# Reading a nanobody interface with RidA

The target is the enamine deaminase RidA from a Nitrospinota bacterium: MLDSHSDIVRRVGPLRPLSDPPPLAGGFAFNESILGGIGVPKEQIVPETVKPVAAYSTGFKVSGGSLIMLAGMVSADTEGNTVGEGDIGAQTQKVFDNIRETLEAAGAGLKDIIRLTVYLTDRADFPGHMKVRSGLLTEPYPASTLLIISGLARPEWLVEIDTVAFIED

The starting nanobody, numbered sequentially along its chain, is: QVQLVESGGGLVQPGGSLRLSCVASGFTFSKYNMNWFRQAPGKEREFVAGVFPTGGITYYADSVKGRFTVSRDDAKNTVYLQMNSLKPEDTGVYYCKRPGGGPAYSLWGQGTQVTVSS

The predicted pose of the binder on its target:
Amino acid sequence: MLDSHSDIVRRVGPLRPLSDPPPLAGGFAFNESILGGIGVPKEQIVPETVKPVAAYSTGFKVSGGSLIMLAGMVSADTEGNTVGEGDIGAQTQKVFDNIRETLEAAGAGLKDIIRLTVYLTDRADFPGHMKVRSGLLTEPYPASTLLIISGLARPEWLVEIDTVAFIED
Amino acid sequence: QVQLVESGGGLVQPGGSLRLSCVASGFTFSKYNMNWFRQAPGKEREFVAGVFPTGGITYYADSVKGRFTVSRDDAKNTVYLQMNSLKPEDTGVYYCKRPGGGPAYSLWGQGTQVTVSS
């Protein structure tokens, strides 16, 4: 299958030049972002020989915090009605709204997502999904798996997203 | 009967223009995202352009950005593809598609041939 759309970012992961100097001795304030995140609870894995083909990270190593694992989210409102039938853009937005609200209930936000697994029911919806997703996520992007499947529990659902987030202690 | 019917293909010289049309019937066109795909001989179908139903937001494959424009006229149940600055690599069968895994499954038109040749 020919890849018809790419949002590849050469380097992900904000290298914060400094939020605060570390308490280290010496005349140079060691900023963990300058040193590549040594010893941080959430470390983006950036291999030289494995490059993302779209807007996602190859992985994260996490420690010293809590994992937040969500159910798969679909484009459903509080009454169970589908939002945006026929519209991958509206459904992608609604799924992320549901994810955000669920993460907020756990003290997290979209910036804390470390992994997404995306299920689309039609390959043709991949570019439209990415158009919306690229406007909702910021670097460093989550690790991501995206699959084209034969269908979801309801035929009008075009996308379902399984989410893992991480927050530091 | 749910149908998508493309027209407007033809033979054109490099640098030329064509406008494709796709007329939809049998469903509420204004609710649906609509796409154009194309297929060169011996190749898989590839995404060209899409237009969301609300807001008219468009998105394109990198290979056609700046040269192709997708649009829709919901009153006529029609999606268009304006193709400018055509190149030989644009040659192929162009398909209109309503994406989605709903009751119609991968609804495709029958395609219209575009040939860019000197």

All structures and binding effects here are model predictions, and experiments might show otherwise.

## CDR2 and CDR3

The first candidate, Y59→W, is predicted to bind far more weakly than the starting design. In CDR2, Y59 rests against the target's helical P127, G128 and K131. With tryptophan the model cannot place the binder reliably, perhaps because the larger ring fits this surface poorly.

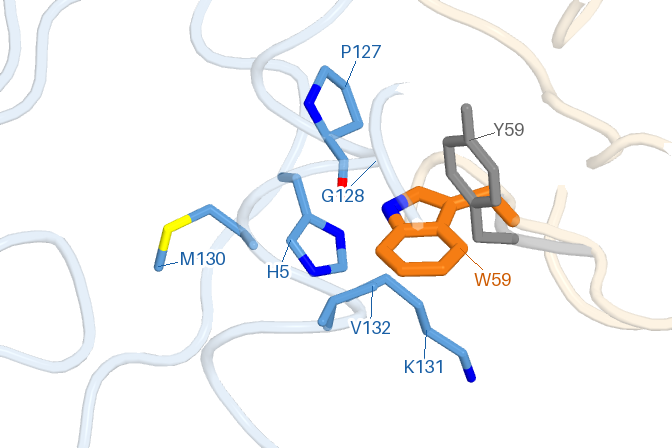
Y59→W overlaid on the earlier pose near target P127, G128 and K131, with old side chains gray, new ones orange and target residues blue. Each close-up shows one of several predicted models, with close polar atoms joined by dashes; a bond that most other predictions lack is treated as absent in the text.

G101→N appears highly beneficial to predicted binding and is carried forward. In CDR3, G101 only grazes target T121, P155 and L158. Asparagine packs against target T121, G151 and P155 and hydrogen-bonds to the backbone of L152, R154, P155 and W157. Its amide can both donate and accept hydrogen bonds, which probably suits this exposed main chain. Binder P99, G100 and Y105 also gain contacts.

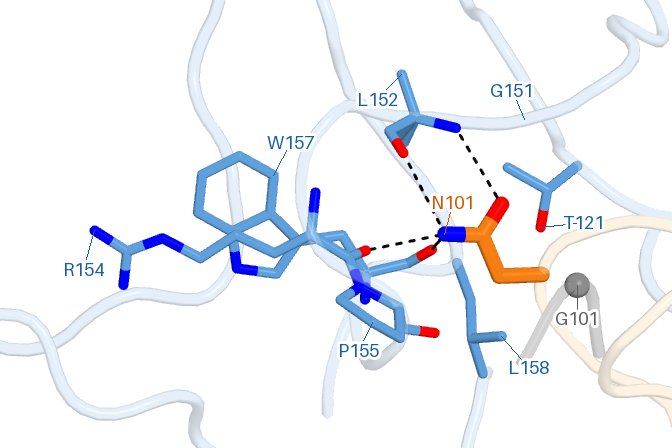
G101→N beside target T121, G151, L152, R154, P155 and W157.

It seems that F52→Y/G102→R/Y105→D, placed in the best design so far, is very unfavorable to modelled binding. Originally, F52 in CDR2 lies against target G89, G128, K131 and V132. In CDR3, G102 shares a backbone hydrogen bond with target T121, and Y105 touches target P155. No dependable pose emerges, so the cause remains open.

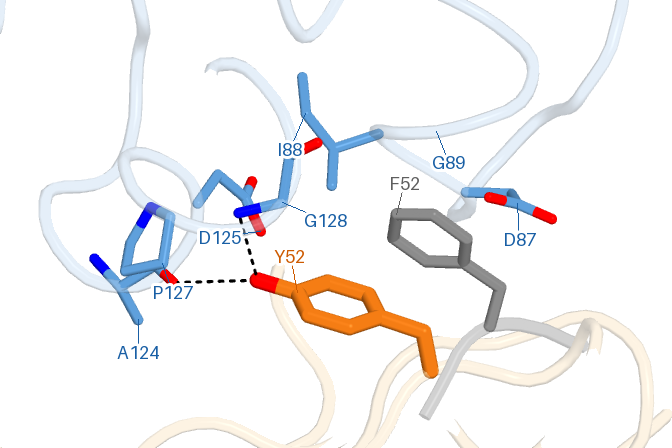
F52→Y near target I88, G89, P127 and G128.

## CDR1 and the base of CDR3

N33→T/P99→G/A104→E likely disfavors complex formation by a wide margin. The binder docks differently, and position 33 in CDR1 trades its backbone hydrogen bond with target G86 for a bond to D87. In CDR3, proline's packing against target D122, A124 and D125 disappears, while position 104 makes no lasting contact with either side chain.

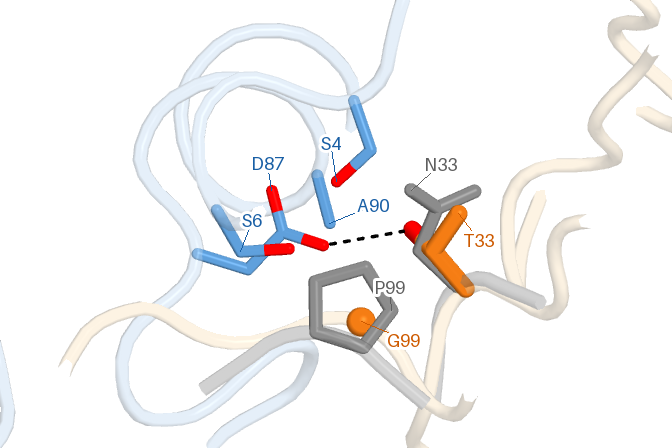
N33→T/P99→G near target D87 and A90, with the old binder overlaid on the new pose.

With P99→G alone, predicted affinity falls far below that of the best design so far. Glycine merely brushes target G86 and D125. Binder G100 also loses its backbone bonds to target T121 and D122, and N101 leaves T121. Proline's rigid ring may hold this particular version of CDR3 in shape.

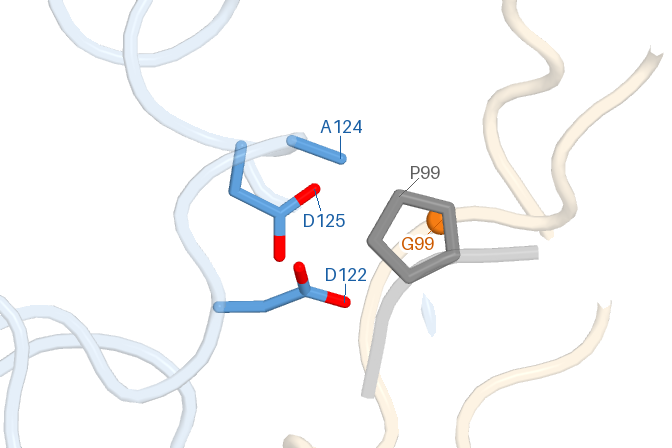
P99→G beside target D122, A124 and D125.

N33→T/N35→L/N101→G is computed to bind much more weakly than the best design so far. The pose changes: position 33 leaves target G86 for V53 and A54, and position 101 abandons the target's P155 region for S57 and Y141. Position 35 in CDR1 loses its faint contact with target A124. No single substitution can be blamed.

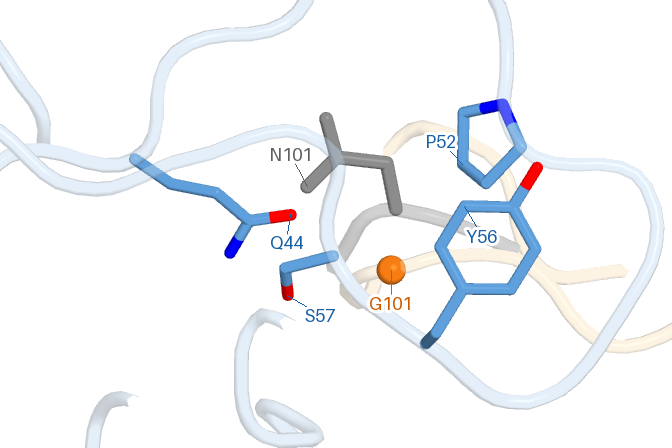
N101→G near target Y56 and S57, with the old binder overlaid on the new pose.

K97→P appears severely detrimental to predicted binding. In CDR3, K97 forms a salt bridge with target D122 and packs against A124, whereas proline keeps neither contact. Binder N33, N35 and S106 find new contacts, but N101 loses its bond to target W157 and Y105 leaves P155. The charge pair probably anchors the loop, although proline may also distort the backbone.

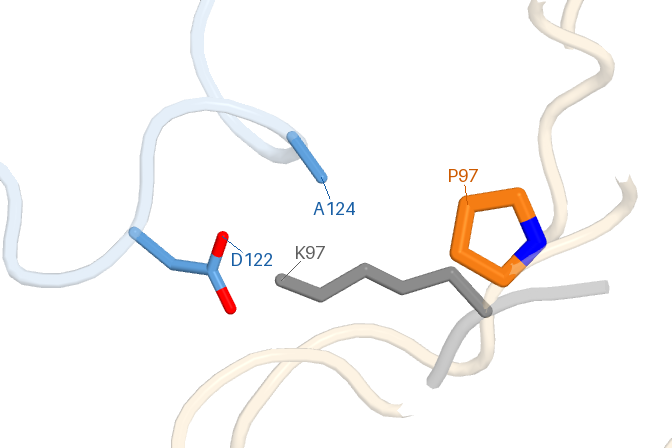
K97→P beside target D122 and A124.

It seems that N35→L by itself is strongly unfavorable to modelled binding. Leucine packs against target A124, which asparagine only skims, but the pose shifts and binder F52 loses target K131. A local hydrophobic gain may thus cost a better fit elsewhere.

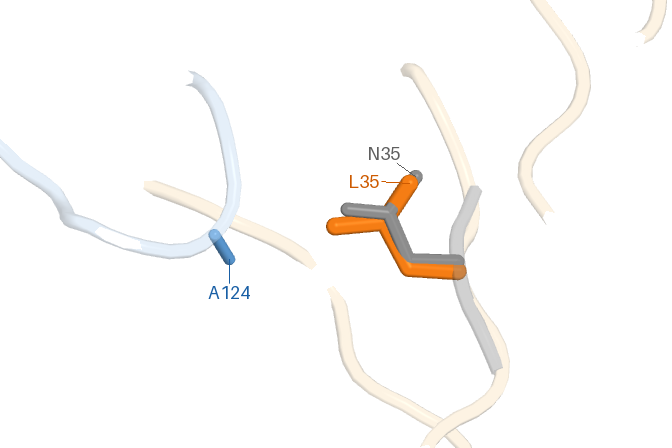
N35→L beside target A124.

## Around the target's helices and acidic loops

Y59→W/G100→Q/G102→L likely disfavors complex formation heavily. It replaces the tyrosine lying on target P127, G128 and K131, along with CDR3 glycines that bond through their backbones to target T121 (both) and D122 (G100). The pose becomes uncertain. Since Y59→W alone does the same, this says little about the glycines.

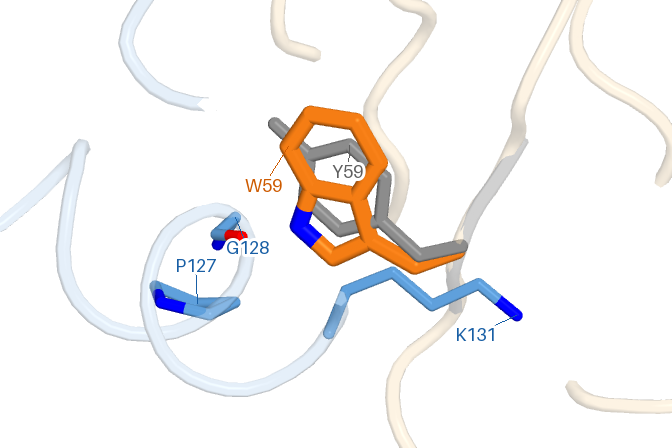
Y59→W overlaid on the earlier pose near target P127, G128 and K131.

With N33→T/N35→L/P53→G, predicted affinity rises above that of the best design so far, and all three substitutions are kept. T33 retains the backbone bond with target G86, adds hydrogen bonds to D87 and the I88 backbone, and packs against I88. Threonine offers both a hydroxyl and a methyl, which plausibly suits this junction of acidic loop and hydrophobic helix. L35 now packs against target A124, while binder P99 leaves it.

In CDR2, G53 gives up most of proline's contact with target D87, but T54 now bonds to D87 and F52 reaches target I88. Glycine may let this loop settle. Both CDR1 substitutions have appeared in weaker candidates, so the gain seems to depend on the combination.

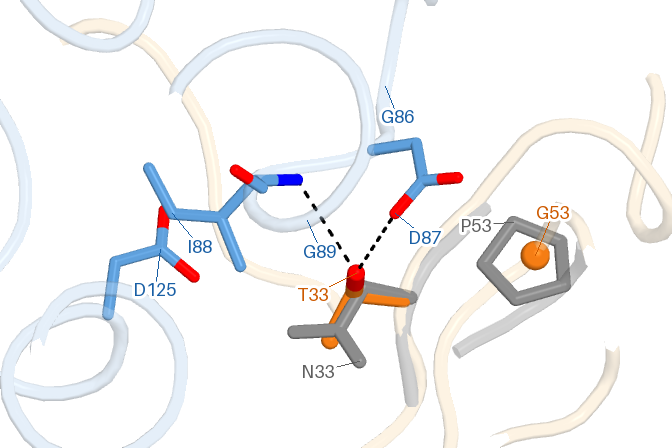
N33→T/P53→G beside target G86, D87, I88 and G89.

Y59→F/G100→T/G102→W is predicted to bind far more weakly than the best design so far. It removes the hydroxyl from the ring on target P127, G128 and K131 and enlarges the glycines bonded to target T121 and D122. Crowding of CDR3 is plausible, but without a trustworthy pose the contacts cannot settle the matter.

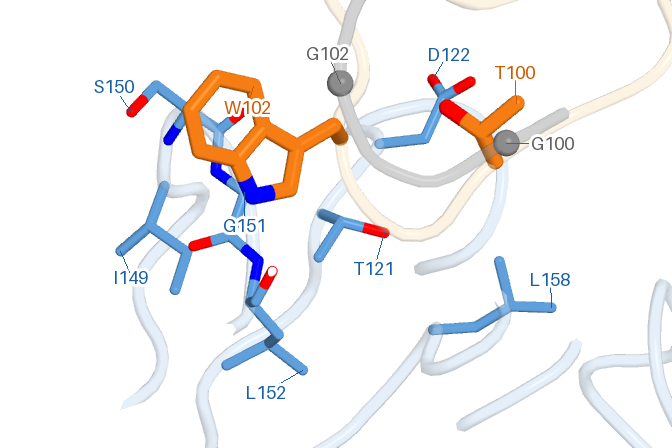
G100→T/G102→W overlaid on the earlier pose near target T121, D122 and S150.

P99→G/N101→G/P103→L appears beneficial to predicted binding and is carried forward. Proline's packing on target D122 and D125 fades, as does asparagine's network around target P155. Position 103 in CDR3 exchanges a light touch on target S150 for one on T121. Binder G100 and G102 lose their earlier backbone bonds, and G100 gains one to target D125.

These mostly lost contacts do not explain the improvement. The loop may adopt another arrangement in which P99 and N101, valuable earlier, are dispensable.

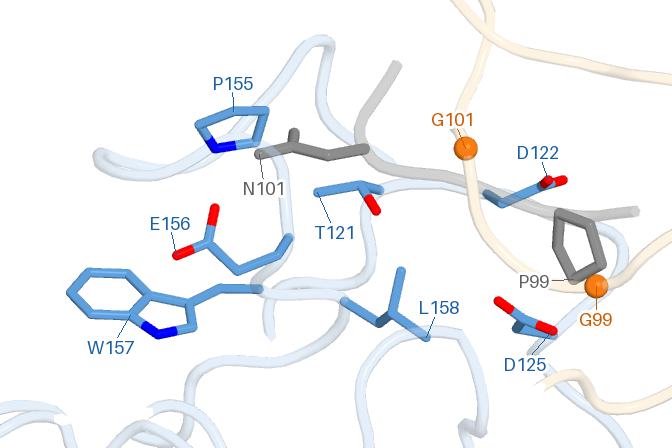
P99→G/N101→G near target T121, D122, D125 and P155.

It seems that Y32→L/F52→A/G101→S, placed in the best design so far, greatly harms modelled binding. Before the change, Y32 in CDR1 covers target G86, F52 spans target I88, G89, G128, K131 and V132, and G101 grazes target D122 and L158. Afterward there is no reliable pose. Losing the broad F52 ring is a reasonable suspect, though it is not tested alone.

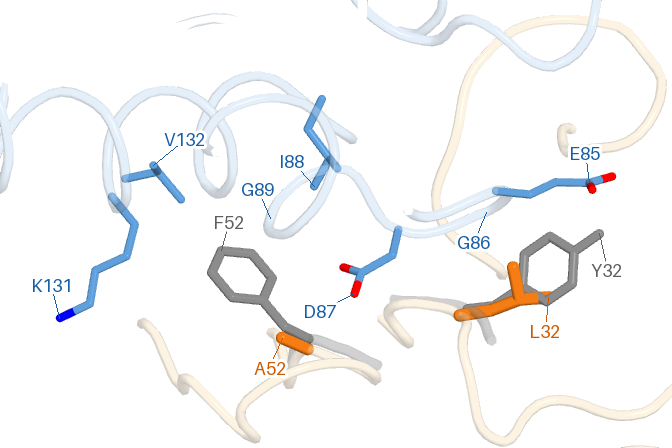
Y32→L/F52→A overlaid on the earlier pose near target G86, I88, G89, K131 and V132.

K31→R/T33→S/L103→S likely disfavors complex formation, though less drastically. In CDR1, arginine preserves lysine's salt bridge with target E85 and adds packing. S103 turns a faint contact with target T121 into a backbone bond. S33 keeps its bonds to target G86 and D87 but loses I88, suggesting that threonine's methyl matters.

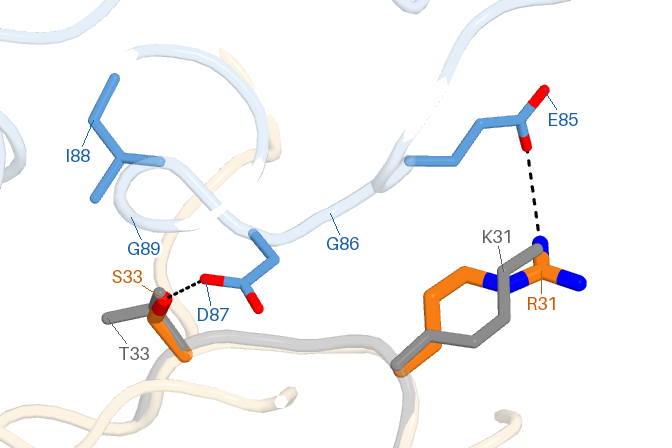
K31→R/T33→S beside target E85, G86, D87 and I88.

With K31→N/T33→Y/T54→N, predicted affinity drops far below that of the best design so far. The substitutions remove the charge paired with target E85, put a bulky ring where threonine meets target G86, D87 and I88, and replace the CDR2 threonine bonded to D87. Any of these could matter, and the model finds no convincing pose.

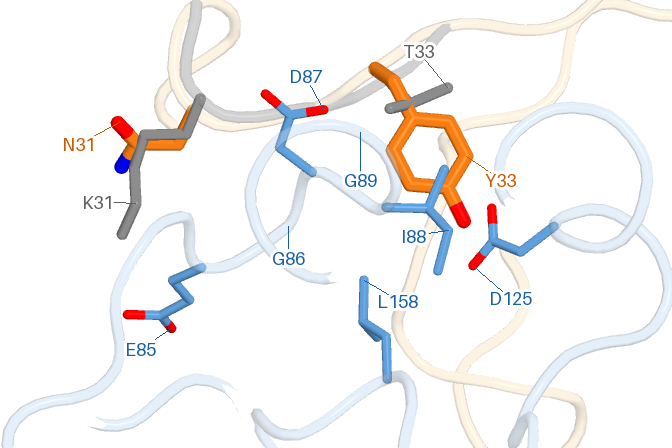
K31→N/T33→Y overlaid on the earlier pose near target E85, G86, D87 and I88.

## The whole interface

The best design overall carries N33→T/N35→L/P53→G/P99→G/P103→L, with position 101 back to glycine. It has a confidently modelled interface and is predicted to bind far better than the start.

Its sequence is: QVQLVESGGGLVQPGGSLRLSCVASGFTFSKYTMLWFRQAPGKEREFVAGVFGTGGITYYADSVKGRFTVSRDDAKNTVYLQMNSLKPEDTGVYYCKRGGGGLAYSLWGQGTQVTVSS

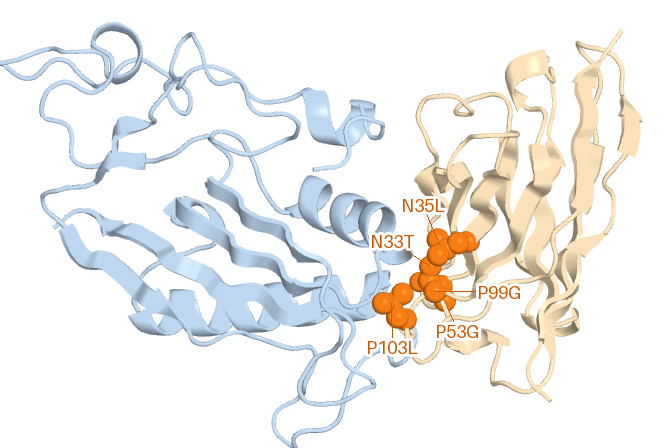
The final complex, with the target pale blue, the binder pale orange and side chains that differ from the start as orange spheres.

The predictions favor aromatic rings on the target's helices: binder F52 across I88, G89, G128, K131 and V132, Y59 on P127, G128 and K131, and framework F47 on P127. Binder L35 and framework F37 cover target A124, although leucine is favored only in combination.

The target's acidic loops call for positive and polar partners. Binder K97 pairs with D122 and K31 with E85, while T33 and T54 hydrogen-bond to D87 and Y32 covers G86. Binder glycines 53, 100 and 102 offer backbone bonds to target D87, D125 and D122, respectively.

The predictions argue against tryptophan at binder position 59 and proline at 97. Less certainly, since the substitutions come in groups, they discourage replacing F52 or T33 and enlarging G100 or G102. Binder positions 35, 99 and 101 are best judged together with the other substitutions around them.